Minibinder replacements against a Pasteurella multocida DNA repair protein

The binder covered a largely helical surface of a DNA repair protein from Pasteurella multocida, where nonpolar side chains lay among polar groups and acidic loops. The starting design, a 93-residue minibinder, met this surface mainly through its first helix.

Target sequence: MFIQNLNKEQQSAFLFLAQELIKADGTLEKAEVAILETLKQQTFPDTTEKEIALDKLPQVFNTKIATNSALLELIAIAHADEQYHENEKSLISTYAQAFNVNQDTLFLLETWVKKQIELSKEAMQLLNQ

Starting binder: GQNFFSARPLNWQLKLLLIILYKKIKRVIKKIEKKKKEIKDGKGKSDKDKEEIKKLKAKLQELMPAAILVAQMSGDPRSSYKDFAFIYEVLYN

A model of the two together, with the target as the first chain:
Amino acid sequence: MFIQNLNKEQQSAFLFLAQELIKADGTLEKAEVAILETLKQQTFPDTTEKEIALDKLPQVFNTKIATNSALLELIAIAHADEQYHENEKSLISTYAQAFNVNQDTLFLLETWVKKQIELSKEAMQLLNQ
Amino acid sequence: GQNFFSARPLNWQLKLLLIILYKKIKRVIKKIEKKKKEIKDGKGKSDKDKEEIKKLKAKLQELMPAAILVAQMSGDPRSSYKDFAFIYEVLYN
């Protein structure tokens, strides 16, 4: 779990980025609020979303571990949907650029996340027999 | 509140599965609401749209218990219970 690699300030910024990503195809609905609550359960107590400008991301996420931890979580949210939305792809690319993560690294992170999503789907098939 | 180290951590695979299930549930609910609006607006699709709503509700009835089970396995059933109340409203509306 990569949210646990973030301090409280980084977690608040991450939750804002995640909320904007979840909203990319429309306004927040109750199912999307449920996703945000799932993420909040993994943050330090009393952590809430805090707006951040994209040009401030490198100042707040000031280590490679923090940057890649946030990106892995955001990529997982975006790729969990079987219908890959252009708005989510565009926003992930925008986030990677703002974090100063190059396209080769972004590709490696996305490939790793896609493998994890496939493992989770297999686990669900096993639980259903 | 509890500190970070006392919280029950969500397994990465269980978290991914829960997010996948919520996104599927969102799409099914959106389809149901769109079809209900079309029927209410009198667009002349009532019989086929009612049959499609029934199929979509059956899909939602399949997804909801799976999401509840995965949420309970992740160790915080109270928060997951609150997230599922909106599904009951769609099923029995």

All structures and effects on binding were computed, and none was checked by experiment. Each step made replacements in the binder and was compared with the reference, the best design up to that point.

Step 1. p.Phe4Tyr and p.Lys23Ala were introduced together. Phe4 had rested against target Gln4, while Lys23 had lain among target Ile35, Ile77, Ala80 and Asp81, bonding to the Ile77 backbone and forming a salt bridge with Glu88. The pair was predicted to destabilize the complex, and no reliable binding pose emerged. Losing lysine's reach and charge was a plausible cause, although Tyr4 may have contributed.

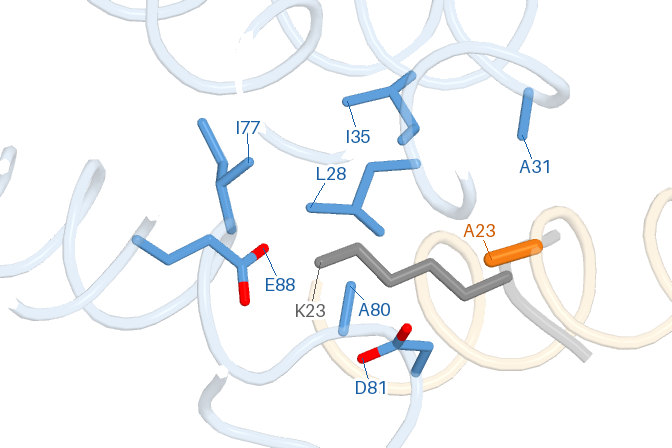
p.Lys23Ala is shown near target Ile35, Ile77 and Glu88, with the old side chain gray, the new one orange and target residues blue. The close-ups each come from a single predicted structure, whose polar contacts are dashed; a bond that most other predictions lack is treated as absent in the text.

Step 2. p.Gln2Phe and p.Leu10Phe changed a loop residue and a first-helix residue, neither in lasting contact with the target. The modelled interaction was essentially unchanged, and the reference stayed. Neither phenylalanine found a partner, which probably explained the indifference.

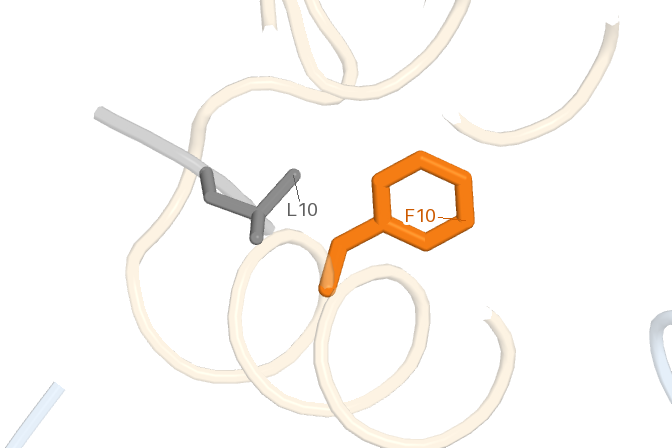
p.Leu10Phe is shown with the old binder overlaid on the new pose and no target residue near enough to draw.

Step 3. p.Lys26Met replaced a lysine paired with target Asp25 and Glu32, and p.Phe86Val replaced a third-helix ring resting on target Lys30 and Ala31. The modelled interaction got weaker, with the binder's placement uncertain. Methionine cannot form salt bridges and valine covers less surface, so either could have been responsible.

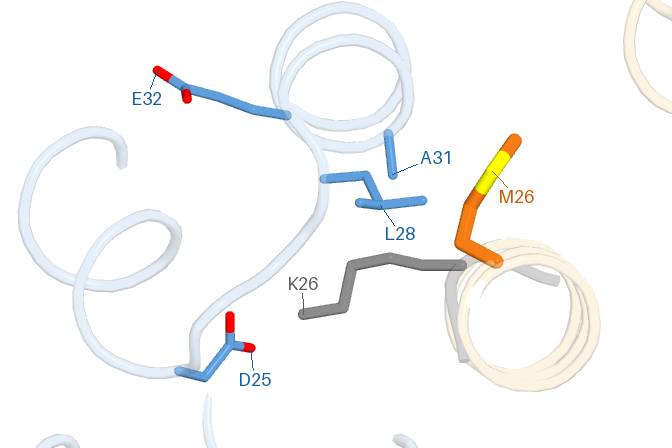
p.Lys26Met is shown beside target Asp25, Leu28, Ala31 and Glu32.

Step 4. p.Pro9Ala altered a residue with no persistent target contact, and p.Lys23Glu reversed the charge facing target Glu88. Destabilization was predicted, and no dependable pose was found. A carboxylate would probably be repelled by target Asp81 and Glu88, and could not donate a hydrogen bond to the backbone.

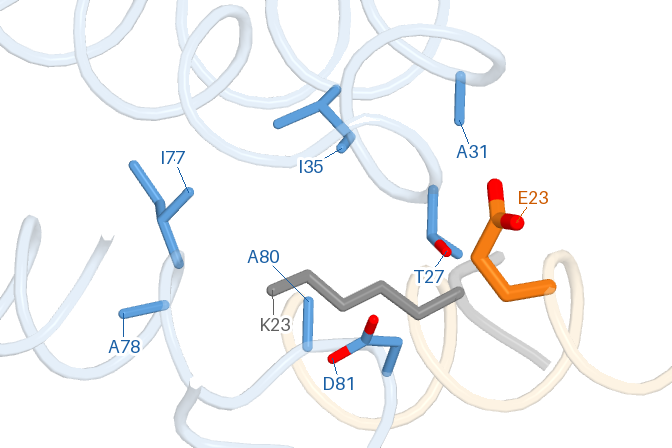
p.Lys23Glu is shown among target Ile35, Ile77, Ala80 and Asp81.

Step 5. p.Lys23Met, at the same site, accompanied p.Phe86Glu at the ring covering target Lys30 and Ala31. The modelled interaction weakened and the pose was unresolved. Methionine kept much of lysine's length, so the results at position 23 together suggested a need for the charged tip, though each involved a second replacement.

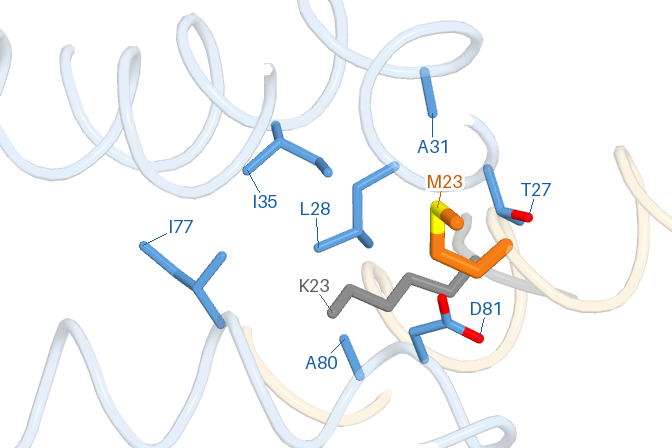
p.Lys23Met is shown among target Ile35, Ile77, Ala80 and Asp81.

Step 6. p.Tyr22Asp removed a ring lying against target Ala34 and Ile35, while p.Ser79Gln changed a loop residue without a regular partner. These were predicted to destabilize the complex, leaving no trustworthy pose. A short, charged aspartate seemed poorly suited to that nonpolar patch.

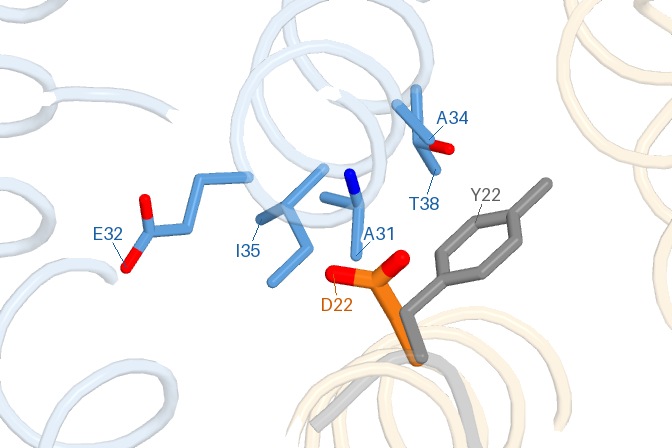
p.Tyr22Asp is shown near target Ala34 and Ile35, with the variant overlaid on the earlier design's pose.

Step 7. p.Ile19Leu reshaped a side chain touching target Ile35, and p.Phe86Leu changed the one against target Lys30 and Ala31. The modelled interaction got weaker, and the binder could not be placed with confidence. Both residues stayed hydrophobic, so shape may have mattered at either site.

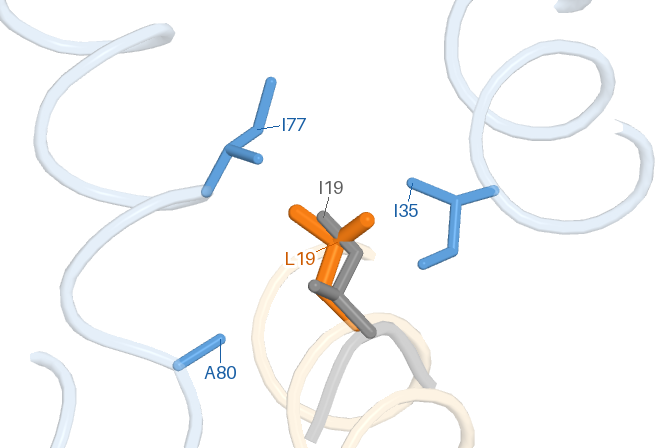
p.Ile19Leu is shown near target Ile35, Ile77 and Ala80.

Step 8. p.Tyr22Phe removed the hydroxyl from the ring against target Ala34 and Ile35, and p.Lys30Leu replaced a lysine touching target Glu29. The pair was predicted to stabilize the complex and became the reference. Phe22 kept both partners, while Leu30 settled against target Gly26 and Leu28. Elsewhere, binder Trp12 gained a hydrogen bond to target Glu73 as binder Lys15 lost its salt bridge there. Better nonpolar packing was a likely reason, but neither replacement could be credited alone.

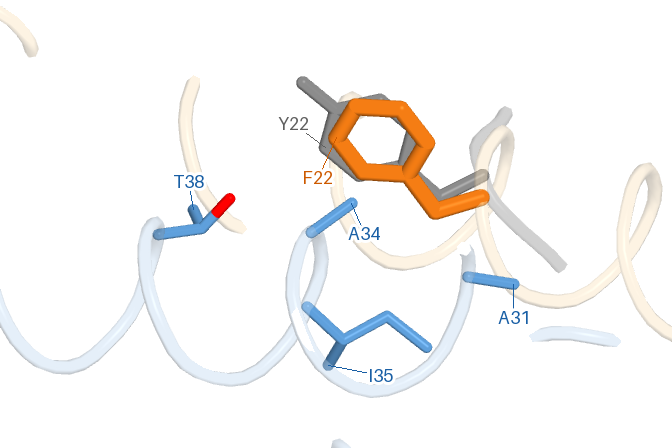
p.Tyr22Phe is shown against target Ala31, Ala34, Ile35 and Thr38.

Step 9. p.Pro9His and p.Leu69Gln changed residues in the first and second helices, neither consistently touching the target. The modelled interaction got stronger, and both were carried forward. His9 had no stable partner in this model, and Gln69 only grazed target Met124 and Asn128, so the contacts did little to explain the gain.

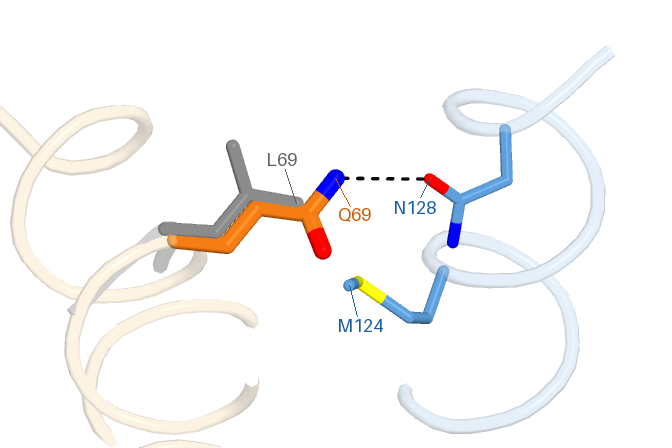
p.Leu69Gln is shown near target Met124 and Asn128.

Step 10. p.Leu18Phe enlarged a residue just brushing target Thr38, and p.Asp76Glu lengthened a loop residue hydrogen-bonded to target Gln41. The modelled interaction became much weaker. Phe18 met target Ala34 and Thr38, and Glu76 kept the hydrogen bond, but binder Trp12 and Lys15 lost their bonds to target Glu73 and Gln41, respectively, with Lys15 switching partners. The added bulk may have shifted the helix.

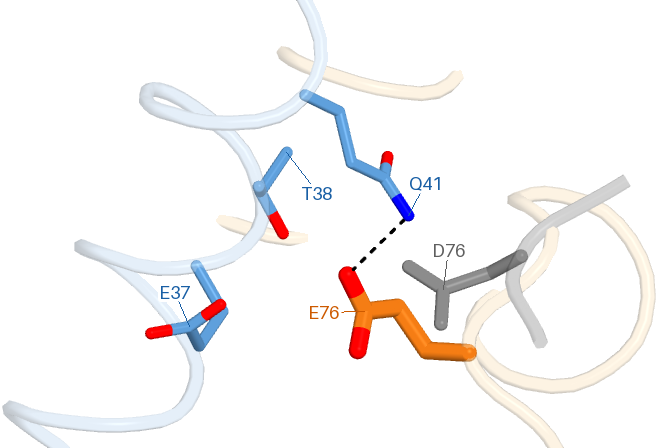
p.Asp76Glu is shown beside target Glu37, Thr38 and Gln41.

Step 11. p.Leu14Gln changed a residue with no sustained target contact, and p.Met73Ile a second-helix residue touching target Leu127. A large destabilization was predicted. Neither new residue engaged the target, and the same Trp12 and Lys15 bonds disappeared. Isoleucine may have lacked the reach, or Gln14 may have disturbed the binder's own packing.

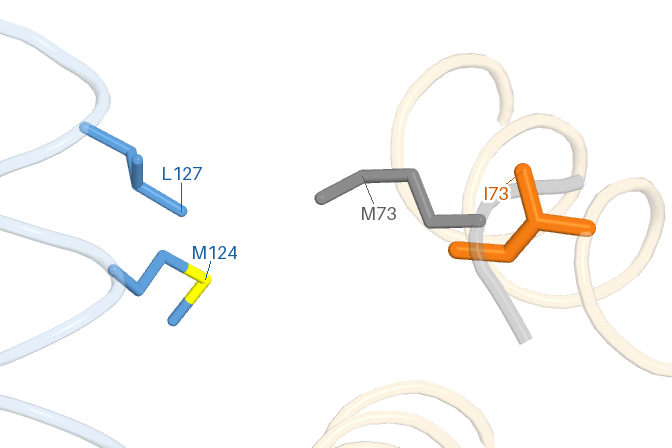
p.Met73Ile is shown near target Met124 and Leu127.

Step 12. p.Arg8Ile replaced an arginine lying against target Met1, and p.Phe22Met replaced the ring over target Ala34 and Ile35. The modelled interaction weakened. Ile8 lost touch with the target, and Met22 retained only Ile35. Together with the aspartate result, this suggested that a broad ring covered the patch best, though the loss at position 8 could also have counted.

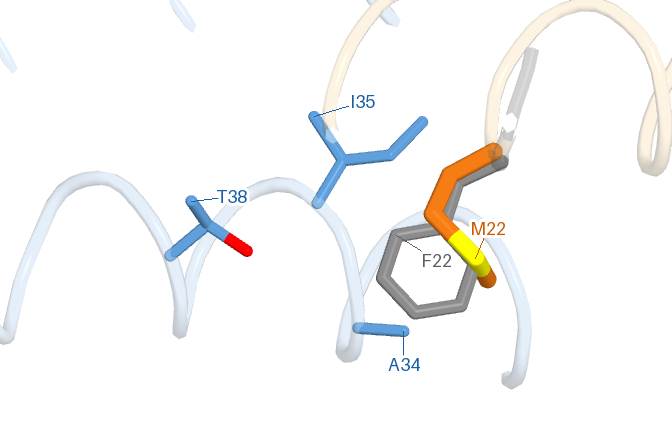
p.Phe22Met is shown against target Ala34, Ile35 and Thr38.

Step 13. p.Gln13Leu replaced a glutamine that hydrogen-bonded to target Gln116 and touched Ser120, while p.Ile20Gln replaced an isoleucine against target Ala80. This combination was predicted to stabilize the complex and became the reference. Leu13 nestled against target Gln116, Leu119 and Ser120, and Gln20 kept the Ala80 contact while bonding to its backbone. Each apparently suited its site, one covering a helix face and the other satisfying a loop's polar backbone, but their contributions were not separated.

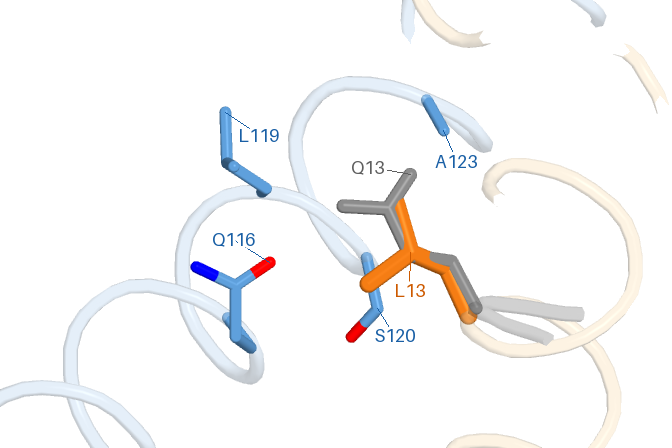
p.Gln13Leu is shown against target Gln116, Leu119, Ser120 and Ala123.

Step 14. p.Asp47Ala changed a second-helix residue with no regular target partner, and p.Phe86Tyr added a hydroxyl to the ring on target Lys30 and Ala31. The pair was predicted to destabilize the complex. Tyr86 kept both partners and Ala47 found none, while binder Lys24 left target Asp81. These contacts offered no clear explanation.

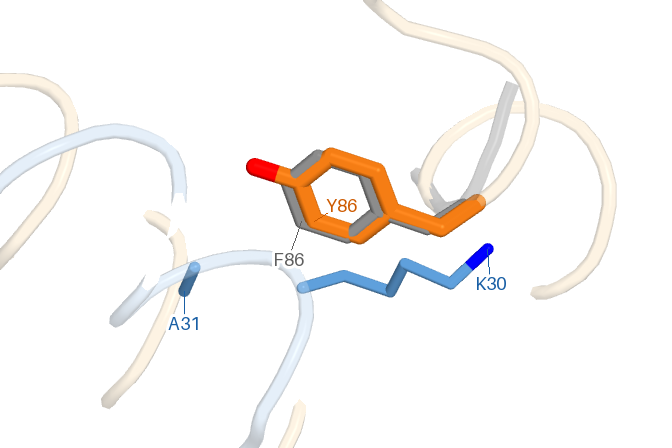
p.Phe86Tyr is shown beside target Lys30 and Ala31.

Step 15. p.Leu17Tyr and p.Met73Leu changed residues that both touched target Met124, with Met73 also reaching Leu127. The modelled interaction held about level, and the reference was retained. Tyr17 spread across target Ser120, Lys121 and Met124, whereas Leu73 kept only Met124. Gains and losses may have cancelled, and the Leu127 contact appeared dispensable here.

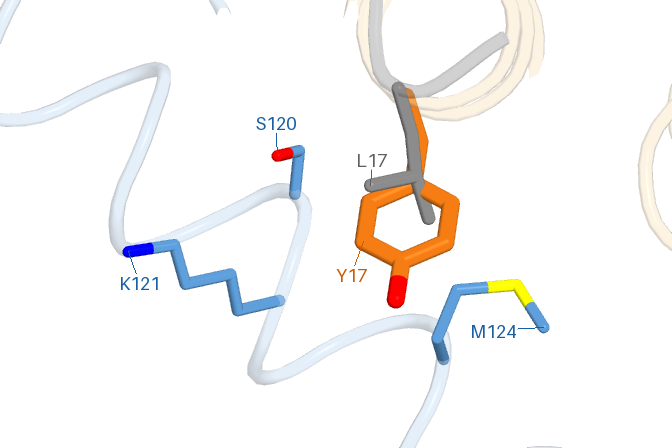
p.Leu17Tyr is shown against target Ser120, Lys121 and Met124.

Step 16. p.His9Ser shortened a residue that by now touched target Met1 and hydrogen-bonded to Gln116, and p.Leu13Ile altered the one against target Gln116, Leu119 and Ser120. The modelled interaction got weaker. Ser9 only skimmed Met1, Ile13 kept just Ser120, and binder Trp12 lost target Leu72 and Trp112. Shorter reach probably loosened this end of the helix.

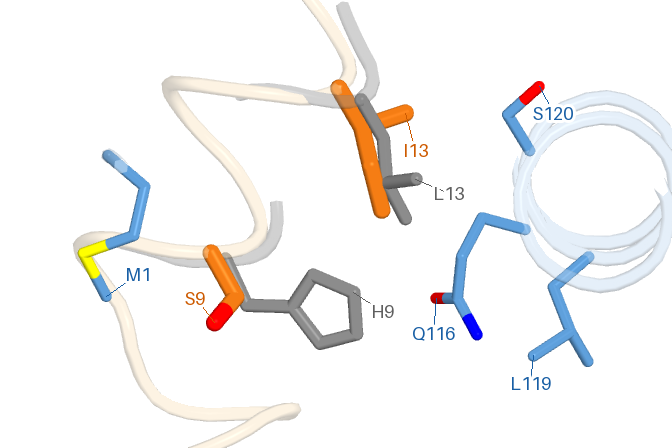
p.Leu13Ile and p.His9Ser are shown near target Met1, Gln116, Leu119 and Ser120.

Step 17. p.Phe86Tyr, at the contact with target Lys30 and Ala31, was paired with p.Tyr92Asn, at a position without lasting target contact. The complex was predicted to be less stable. Tyr86 preserved its contacts, and Asn92 made none. Since this repeated the result of step 14 with a different companion, the hydroxyl was the likeliest cause, perhaps because it was costly to bury.

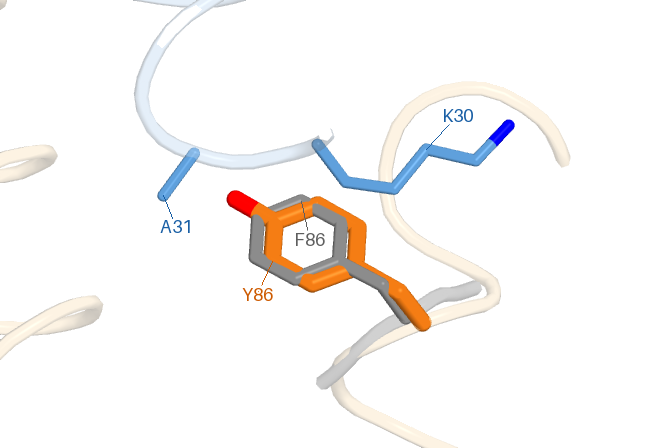
p.Phe86Tyr is shown next to target Lys30 and Ala31.

Step 18. p.Leu30Lys restored the original residue where leucine touched target Gly26, and p.Pro77Leu replaced a loop proline at the fringe of target Gln41. The modelled interaction weakened sharply. Binder Lys30 scarcely reached target Asp25 and Thr27, Leu77 had no partner, and binder Lys26 lost its bond to the target Gly26 backbone. This fitted a preference for leucine at position 30, although removing proline might also have loosened the binder's loop.

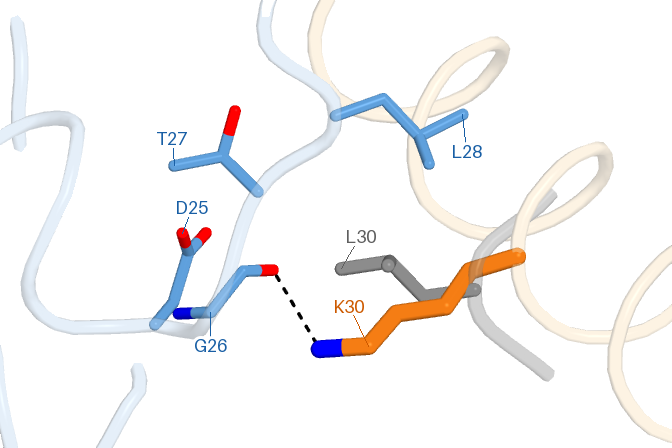
p.Leu30Lys is shown beside target Asp25, Gly26, Thr27 and Leu28.

Step 19. p.Trp12Tyr replaced an indole surrounded by target Met1, Phe2, Leu72, Glu73, Trp112 and Gln116. Alongside it, p.Lys15Asn replaced a lysine touching target Thr38 and Gln42 and bonded to Gln41. Together they were predicted to destabilize the complex. Tyr12 lost Leu72 and Glu73, including the hydrogen bond to the latter, and Asn15 kept only Thr38. Both were probably too small to span their sites.

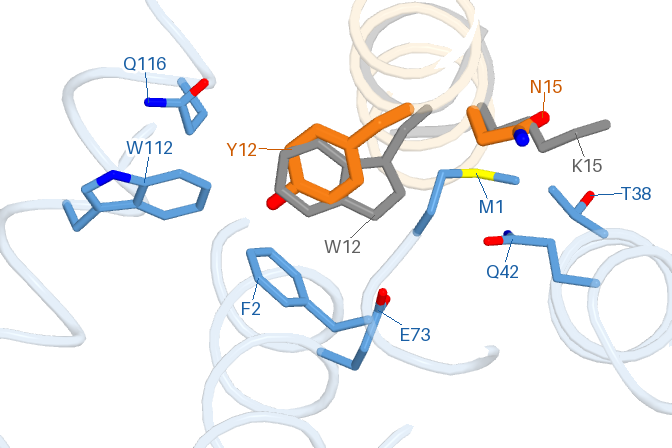
p.Trp12Tyr and p.Lys15Asn are shown among target Met1, Phe2, Thr38, Gln42, Glu73, Trp112 and Gln116.

The best design was the reference from step 13, carrying p.Pro9His, p.Gln13Leu, p.Ile20Gln, p.Tyr22Phe, p.Lys30Leu and p.Leu69Gln. Its interface was modelled with confidence, and its predicted interaction was far stronger than that of the starting design.

Final binder: GQNFFSARHLNWLLKLLLIQLFKKIKRVILKIEKKKKEIKDGKGKSDKDKEEIKKLKAKLQELMPAAIQVAQMSGDPRSSYKDFAFIYEVLYN

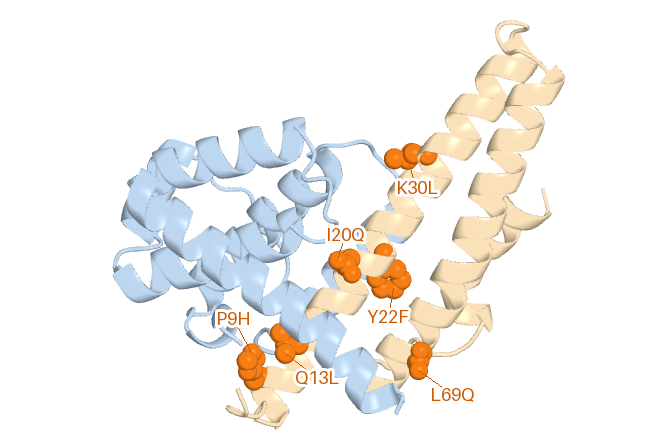
The whole final complex is shown with the target pale blue, the binder pale orange and side chains differing from the start as orange spheres.

Although replacements always came in pairs, the predictions favored a recognizable pattern along the binder's first helix. At one end, they favored tryptophan at position 12 in the pocket around target Phe2 and Trp112, flanked by His9, Leu13 and a long Lys15. The middle called for nonpolar cover of target Ala34 and Ile35, supplied by Ile19 and Phe22, with Gln20 bonding to the target Ala80 backbone. Farther along, Lys23 and Lys26 matched target Glu88, Asp25 and Glu32, and Leu30 lay against target Gly26. Outside that helix, the predictions favored phenylalanine at 86, while Gln69 and Met73 met the target around Met124.

The changes to avoid, on these predictions, were removing the positive charge at 23 or 26, shrinking 12 and 15, giving up the ring at 22, and exchanging Phe86, even for tyrosine. Isoleucine at 13 or 73, added bulk at 18 and 76, and lysine at 30 combined with loss of Pro77 also accompanied weaker modelled binding.